# Reading an antibody interface on a glutaredoxin, one substitution at a time

The target is a glutaredoxin from *Endozoicomonas montiporae*, possibly one domain of a longer protein. Glutaredoxins are small proteins that help manage disulfide bonds in the cell.

Target sequence: MRITMVKKRMADGLHCKKCIDVQKRLEESGFVSRITHFADYVENDAGSEGALLADYYQVDKAPFFIVEEEGKEARIYTIYFKLVKDVLEKTAA

The site mixes two kinds of surface. A helical stretch offers Leu52, Leu53, Tyr56 and Tyr57, with the acids Glu49 and Asp55 among them. Beside it, strands and loops bring Glu68, Glu73, Arg75, Ile76, Tyr77 and Thr78, with Gln58 and Asp60 in a nearby loop. So there are greasy and aromatic patches to cover, charges to answer, and exposed backbone to pair with.

The binder is an antibody Fv with a heavy and a light chain, each numbered sequentially from its first residue.

Starting binder: VH: QVQLQQPGAELVKPGTSMKLSCKASGYTGTSYRMHWVKQRPGQGLEWIGMIRESNGETKYNENFKSKATLTVDKSSSTAYMQFSSLTSEDSAVYYCVRMPRVDEGVYRPKEYWGQGTTLTVSS VL: DIVLTQSPASLAVSLGQRATISCRASESDNEYLAFFLHWYQQKPGQPPKLLIFRGSYRASGIPVRFSGSGSRTDFTLTINPVEADDVATYYCHQHILSQNTFGSGTKLEIK

Backbone model:
Amino acid sequence: MRITMVKKRMADGLHCKKCIDVQKRLEESGFVSRITHFADYVENDAGSEGALLADYYQVDKAPFFIVEEEGKEARIYTIYFKLVKDVLEKTAA
Amino acid sequence: QVQLQQPGAELVKPGTSMKLSCKASGYTGTSYRMHWVKQRPGQGLEWIGMIRESNGETKYNENFKSKATLTVDKSSSTAYMQFSSLTSEDSAVYYCVRMPRVDEGVYRPKEYWGQGTTLTVSS
Amino acid sequence: DIVLTQSPASLAVSLGQRATISCRASESDNEYLAFFLHWYQQKPGQPPKLLIFRGSYRASGIPVRFSGSGSRTDFTLTINPVEADDVATYYCHQHILSQNTFGSGTKLEIK
């Protein structure tokens, strides 16, 4: 299982407030190690990895998560609590 | 199941303007991007532009910026492409292509194509 | 803008043999171009149908005899074995940075 977290990086170089809050929740819950890849959506850089992923998946929110498993279609989560309930709590690390 | 309904054919005179419609049925509630594609008889595909349903943002192929205007009507689930001043070069099949996605849940690279409108611009 | 050059323009293949269609991008050094590179099948009088997305992934319901490969600027669609139902025109398409372009098309016929 591959889990990519896409975070928005603002023009000042800092991640967006929601991205920081969700990152903190991942760390406090002990789930942060379940995230296999981090991608930055850099504000004003449409070629950044996170911006390309957001464009491809047509996601307008940050942060978001892409959950990929062999032989299954990708799953998109824009709500942290739902990722936890549907994926992180249901599967062992 | 999403279906896109386009008029089968339109016959118009040069110099007029007109609006092609693309109406969705069998479907509710998701943000989408609507693309428009031109194909002249026996020729390849040309991308005209895209409109984001949620906020009306558009992106156009440079070759079509002065020819086409894209709009959406959320209440009727209908997308439109309006032509300025038609010429014989505008005679083609025009497809609408709905690129829906679920903000949450399974991503499926599903696109829904209309059957196309055959536009004939003739005196 | 990225120009997609397809070759050959037409191809005649015997039933049961392999067909190979090439698509080359002109002006991208972006490592993610493959992510936005897709293949379509169009039969006469019908709209295009998605076959391959992200350069190599089959769309839902597409038989395993269709495969895509390639990286950076060079991409290939392979049909093996070719069946009678595969008579169509095939297009590559890319949409990186919301700039959409199609290849010129390759017409596949059975000889």

Everything here, structures and outcomes alike, is a model's computed opinion, not a laboratory measurement. Each variant is compared with the reference, meaning the best design so far, and replaces it only when predicted to be better.

## Heavy E104L + heavy Y107R

If we swap in the heavy E104L + Y107R variant, does the binder hold onto the target any differently? Yes: it is predicted to lose hold by a wide margin, and the reference stays. In the reference, heavy Glu104 packs on target Tyr77 and Lys82, and its side chain hydrogen-bonds to Thr78 and to the backbone of Thr78 and Ile79. Heavy Tyr107 packs on Tyr56, Tyr57 and Ile76. In the variant, neither new side chain is placed with confidence. Leucine cannot form glutamate's hydrogen bonds, and arginine is not aromatic, so either loss may contribute; the pair cannot be separated.

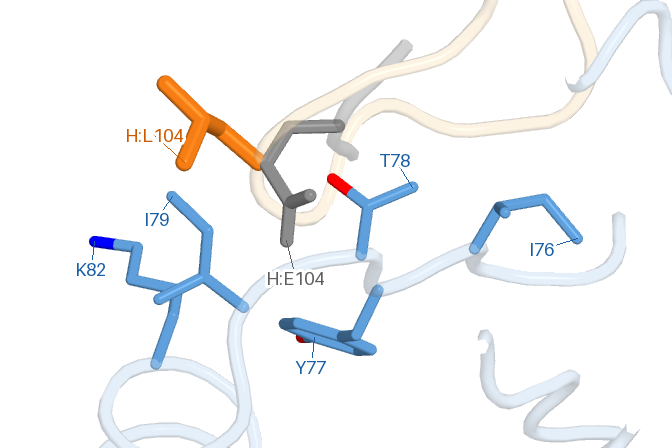
Heavy E104L, with target residues Ile76, Tyr77, Thr78, Ile79 and Lys82; the old side chain is gray, the new one orange and the target blue. Here and below, any dashes link polar atoms that lie close in one sampled model; a bond that most other predictions lack is treated as absent in the text.

## Light R54W

Does the light R54W variant show enhanced affinity over the reference? No, the predicted affinity is diminished, so the reference is kept. Light Arg54 packs on target Tyr56 and forms a salt bridge with Glu68. Tryptophan could still offer a flat surface to a tyrosine, but it has no charge to answer the glutamate, which probably explains the drop. The model does not settle on a position for it.

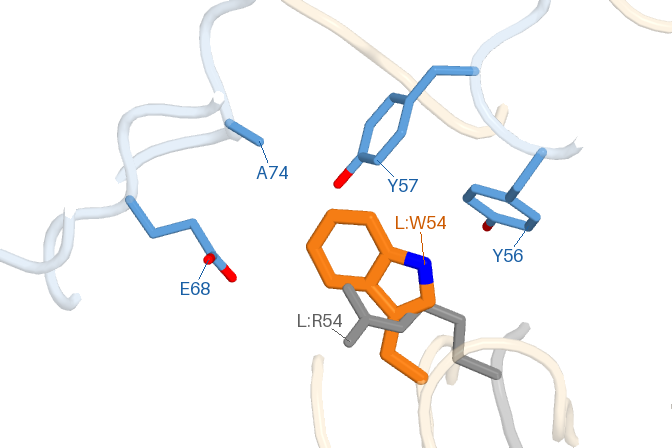
Light R54W, with target residues Tyr56, Tyr57, Glu68 and Ala74.

## Light A34S

Consider light A34S. Does it raise, lower, or preserve binding to the target? It is predicted to preserve it, and the reference is unchanged. Light Ala34 has no steady contact with the target, and neither does the serine, so a small substitution here has little to disturb. Elsewhere, heavy Glu104 gains packing on Ile79 while light Ile96 loses its packing on Leu52, with no clear net effect.

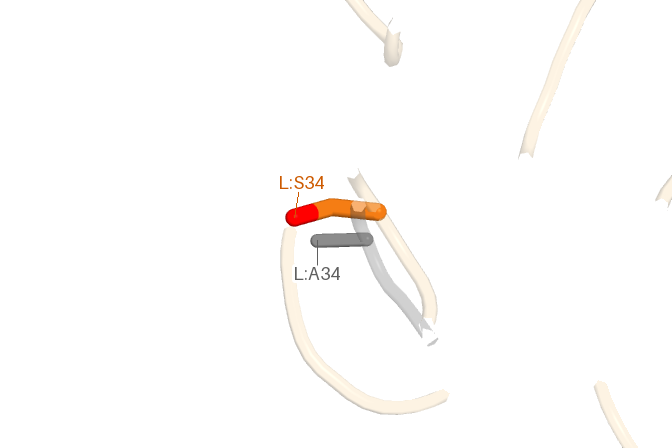
Light A34S, where no target residue lies close enough to be drawn.

## Light N30V + light Y32H

What happens to binding in the light N30V + Y32H variant? It likely goes down, and the reference stays in place. Light Asn30 only grazes target Gly47 and Leu52. Light Tyr32 does more, packing on Glu49 and Leu52 and hydrogen-bonding to Glu49. Neither replacement is modelled with a confident position. Histidine is smaller than tyrosine and may cover less of Leu52, but with two substitutions made together, the blame cannot be assigned.

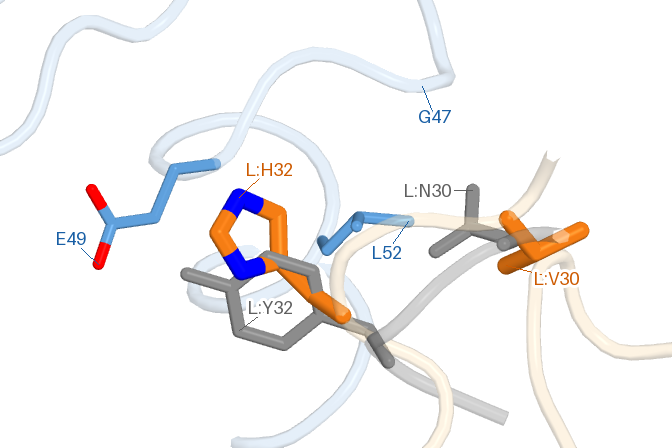
Light N30V and Y32H, with target residues Gly47, Glu49 and Leu52.

## Heavy M99S

How would binding to the target shift if the binder took on heavy M99S? It would probably not shift, so the reference carries on. Heavy Met99 makes only slight contact with target Gln58, whereas serine hydrogen-bonds to it. The polar partner suits glutamine, but serine is also much smaller, and the gain may simply offset the lost bulk.

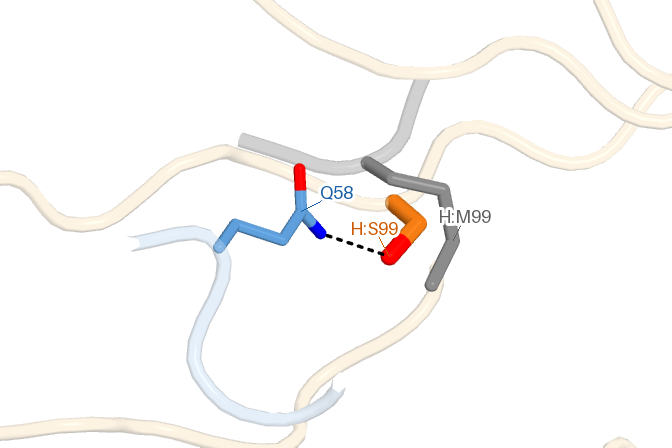
Heavy M99S, with target residue Gln58.

## Heavy R33Q + light L97D

If we swap in the heavy R33Q + light L97D variant, does the binder hold onto the target any differently? Yes, it is predicted to hold on far less well, and the reference remains. Heavy Arg33 forms a salt bridge with target Asp55 and packs on Gln58; light Leu97 packs on Ala46. Glutamine has no charge to offer Asp55, and aspartate is a poor replacement for a greasy leucine. Both changes look unfavorable, though this variant cannot say which matters more, and neither new side chain has a confident position.

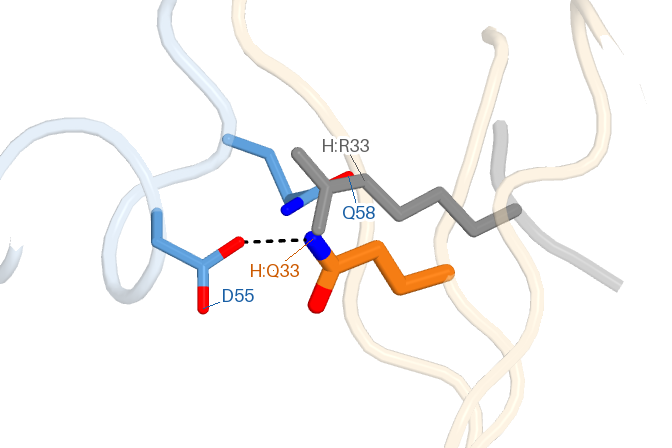
Heavy R33Q, with target residues Asp55 and Gln58.

## Heavy D103Y

Does the heavy D103Y variant show enhanced affinity over the reference? No, the predicted affinity is comparable, and the reference is not replaced. Heavy Asp103 lies at the edge of the interface, lightly touching target Ile76 and Thr78. Tyrosine instead packs on Asp60 and hydrogen-bonds to it. That looks like a gain, yet the prediction barely registers it, and the contacts do not show why.

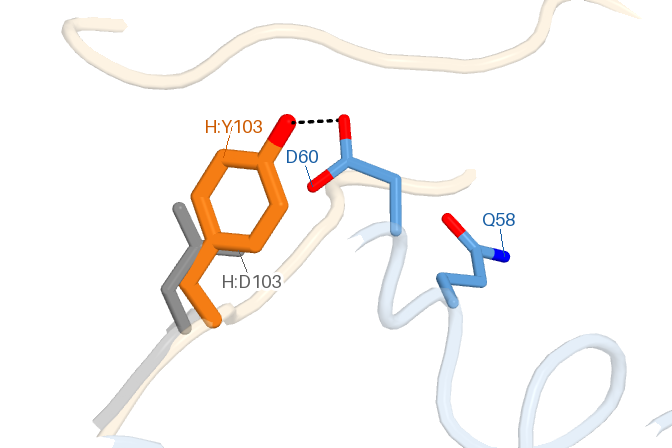
Heavy D103Y, with target residues Gln58 and Asp60.

## Heavy E104Y + light F36W

Consider heavy E104Y + light F36W. Does it raise, lower, or preserve binding to the target? It is predicted to lower it, so the reference holds its place. Heavy Glu104 again stands to lose its contacts with Tyr77, Thr78, Ile79 and Lys82, while light Phe36 packs on Leu52 and Tyr56. Tyrosine lacks glutamate's negative charge, and tryptophan is bulkier than phenylalanine, so either could fit poorly. The model places neither confidently, and the two effects remain entangled.

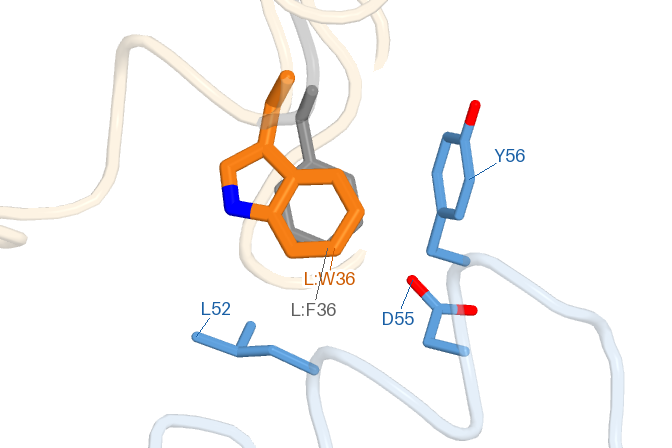
Light F36W, laid onto the earlier design's pose, with target residues Leu52, Asp55 and Tyr56.

## Heavy G105W

What happens to binding in the heavy G105W variant? It likely goes down, and the reference survives. Heavy Gly105 has no side chain; its contribution is a backbone-to-backbone hydrogen bond with target Ile76. Tryptophan adds the largest side chain of all at a point where the two chains run close, so crowding is a reasonable inference. Its position in the model is uncertain.

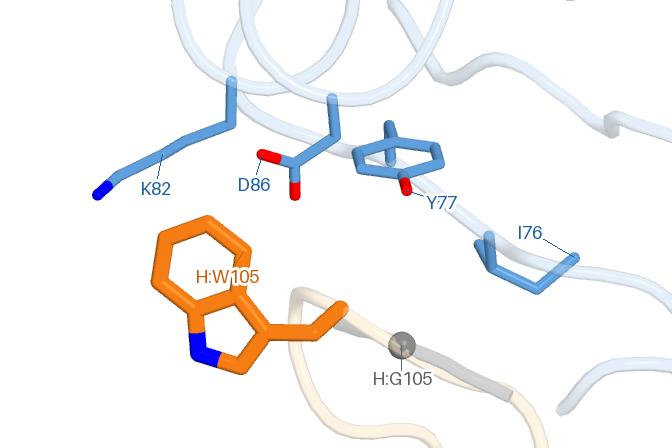
Heavy G105W, with target residues Ile76, Tyr77, Lys82 and Asp86.

## Heavy S54G + light L97D

How would binding to the target shift if the binder took on heavy S54G + light L97D? It would likely weaken, leaving the reference as it was. Heavy Ser54 merely grazes target Asp60, while light Leu97 packs on Ala46. Aspartate gives up that greasy contact for a charge, which may hurt, but the glycine cannot be cleared on this evidence. Neither residue is confidently placed.

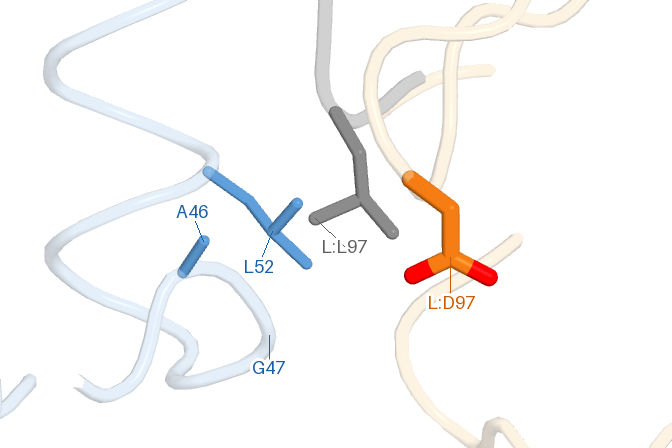
Light L97D, with target residues Ala46, Gly47 and Leu52.

## Light Y57N

If we swap in the light Y57N variant, does the binder hold onto the target any differently? Yes, it is predicted to hold on better, and this variant becomes the new reference. Light Tyr57 has no steady contact with the target. Asparagine hydrogen-bonds to Arg2 and Glu68, a good match of polar groups that probably helps. Other light-chain contacts appear too: Phe36 on Leu53, Arg54 on Tyr57 and His95 on Tyr56.

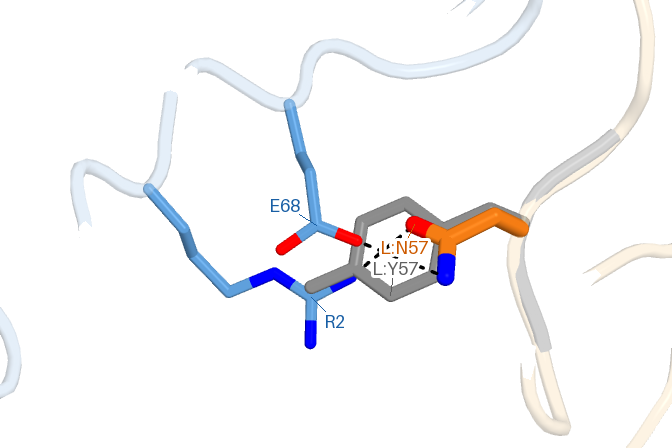
Light Y57N, with the old binder laid onto the new pose and target residues Arg2 and Glu68.

## Light Y32N

Does the light Y32N variant show enhanced affinity over the reference? No, the predicted affinity is greatly diminished, and the Y57N design stays as the reference. Light Tyr32 packs on target Glu49 and Leu52. Asparagine is small and polar, with no aromatic ring to cover the leucine, which likely accounts for much of the loss. The model finds no confident position for it.

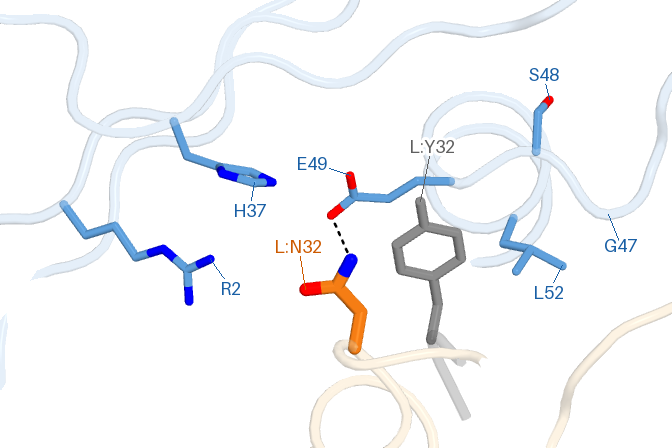
Light Y32N, with target residues Arg2, His37, Gly47, Ser48, Glu49 and Leu52.

## Heavy R101Y

Consider heavy R101Y. Does it raise, lower, or preserve binding to the target? It is predicted to lower it, and the reference is retained. Heavy Arg101 forms a salt bridge with target Asp60. Tyrosine packs on Gln58, Val59 and Asp60, touching more residues but without the positive charge, and that missing charge may be what counts. The pose also shifts: heavy Gly105 now pairs with the backbone of Ile76 rather than Thr78, and heavy Tyr107 loses its own backbone pairing with Ile76. Some of the drop may come from there.

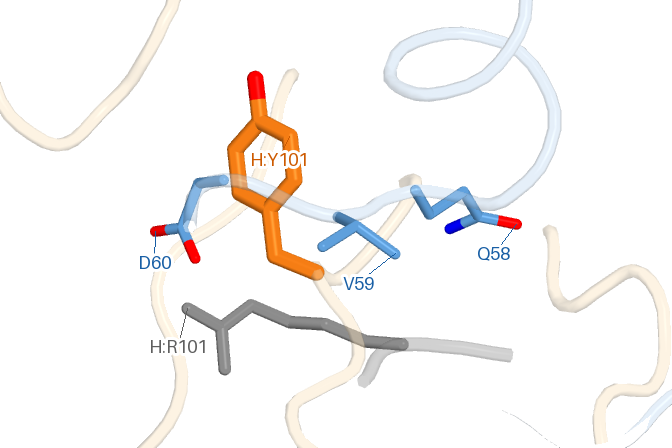
Heavy R101Y, with target residues Gln58, Val59 and Asp60.

## Heavy G105S + heavy Y107R

What happens to binding in the heavy G105S + Y107R variant? It likely goes down, and by a lot, so the reference stays. Heavy Gly105 pairs backbone to backbone with target Thr78. Heavy Tyr107 does the same with Ile76, packs on it, and uses its side chain to hydrogen-bond to the backbone of Tyr57. Arginine gives up the aromatic ring and serine adds a side chain where there was none; either may disturb this stretch, and neither is confidently placed.

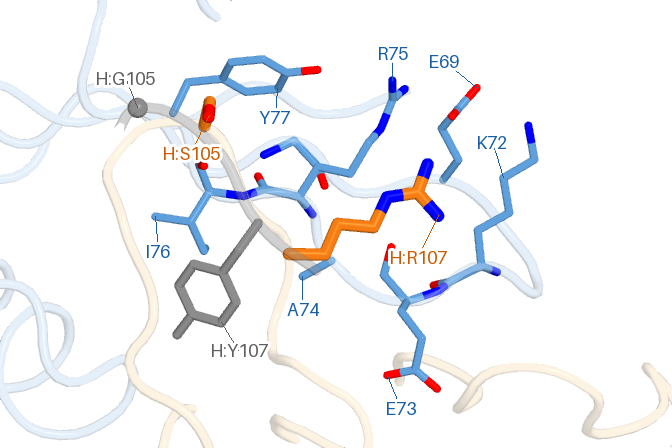
Heavy G105S and Y107R, laid onto the earlier design's pose, with target residues Val67, Glu69, Lys72, Glu73, Ala74, Arg75, Ile76 and Tyr77.

## Heavy V102P

How would binding to the target shift if the binder took on heavy V102P? It would probably strengthen, and the variant becomes the reference, keeping light Y57N. Heavy Val102 packs on target Val59 and Ile76; proline keeps only Ile76. The pose shifts, however, and heavy Glu104 regains packing on Tyr77 and side-chain hydrogen bonds to Thr78 and its backbone, while some backbone pairing by Gly105 and Tyr107 is lost. Proline is stiffer than valine, so it may favor a loop shape that presents Glu104 well.

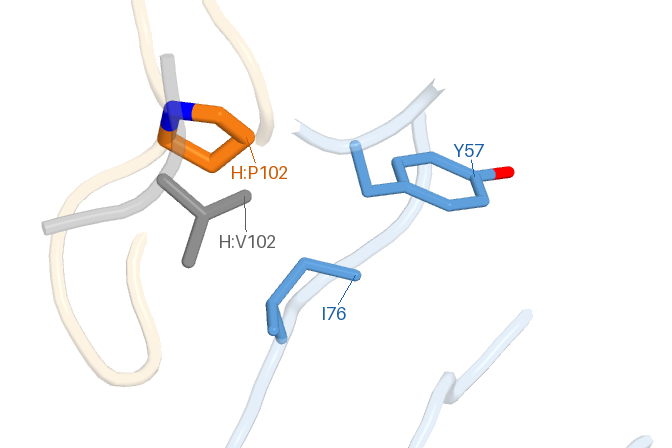
Heavy V102P, with the old binder laid onto the new pose and target residues Tyr57 and Ile76.

## Heavy R108S + light I96L

If we swap in the heavy R108S + light I96L variant, does the binder hold onto the target any differently? Yes, it is predicted to hold on better, and it replaces the reference. Heavy Arg108 packs on target Tyr56 and Tyr57, hydrogen-bonds to Tyr56, and pairs with the backbone of Ala74. Serine keeps that pairing and adds a side-chain hydrogen bond to the same backbone, but gives up the tyrosines. Light Leu96 packs on Leu52 just as isoleucine did. A small polar residue may suit the strand edge, though the gain belongs to the pair.

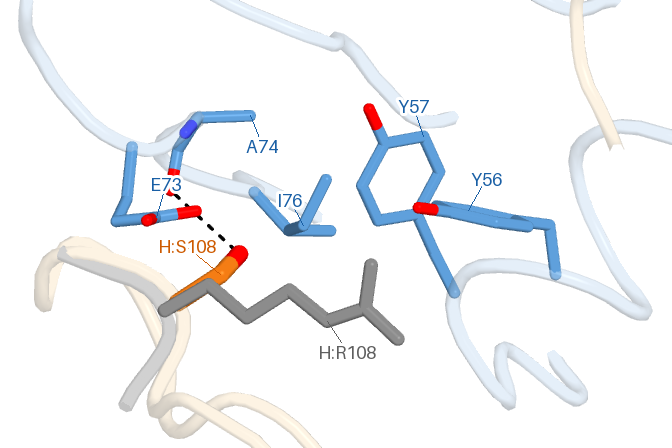
Heavy R108S, with target residues Tyr56, Tyr57, Glu73, Ala74 and Ile76.

## The design that results

The last reference is the overall best, predicted to be far better than the starting binder. It carries light Y57N, heavy V102P, heavy R108S and light I96L.

Final binder: VH: QVQLQQPGAELVKPGTSMKLSCKASGYTGTSYRMHWVKQRPGQGLEWIGMIRESNGETKYNENFKSKATLTVDKSSSTAYMQFSSLTSEDSAVYYCVRMPRPDEGVYSPKEYWGQGTTLTVSS VL: DIVLTQSPASLAVSLGQRATISCRASESDNEYLAFFLHWYQQKPGQPPKLLIFRGSNRASGIPVRFSGSGSRTDFTLTINPVEADDVATYYCHQHLLSQNTFGSGTKLEIK

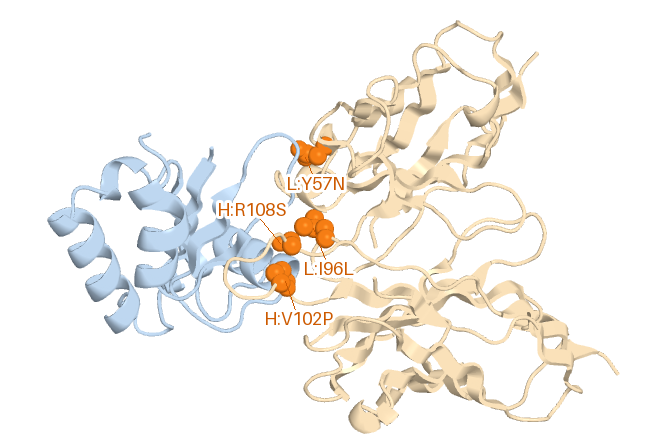
The whole final complex, with the target pale blue, the binder pale orange, and the side chains that differ from the start shown as orange spheres.

## What this target wants from a binder

The predictions favor a light chain that covers the helix with greasy and aromatic side chains. Tyr32 on Leu52 has the clearest support, since asparagine alone there costs a great deal. Phe35, Phe36, Leu96 and Leu97 cover the same region, but the evidence for the last three comes from paired substitutions, and Phe35 is untested. Aspartate at 97 is best avoided, with that caveat.

They also favor positive charge opposite the target's acids. Light Arg54 answers Glu68 and heavy Arg101 can reach Asp60; each does worse when replaced by an uncharged aromatic. Heavy Arg33 opposite Asp55 fits the pattern, though it was never tested alone. At light 57, a small polar asparagine does better than tyrosine.

In the heavy chain's third loop, the model favors glutamate at 104, which meets Thr78, Ile79 and Lys82, and an aromatic at 107, although both were changed only in company. Glycine at 105 should stay free of tryptophan's bulk, and proline at 102 is favored over valine. Serine at 108 is promising, but shares its credit with light Leu96. Heavy 99 and 103 and light 34 tolerate the substitutions tried, so they offer little leverage so far.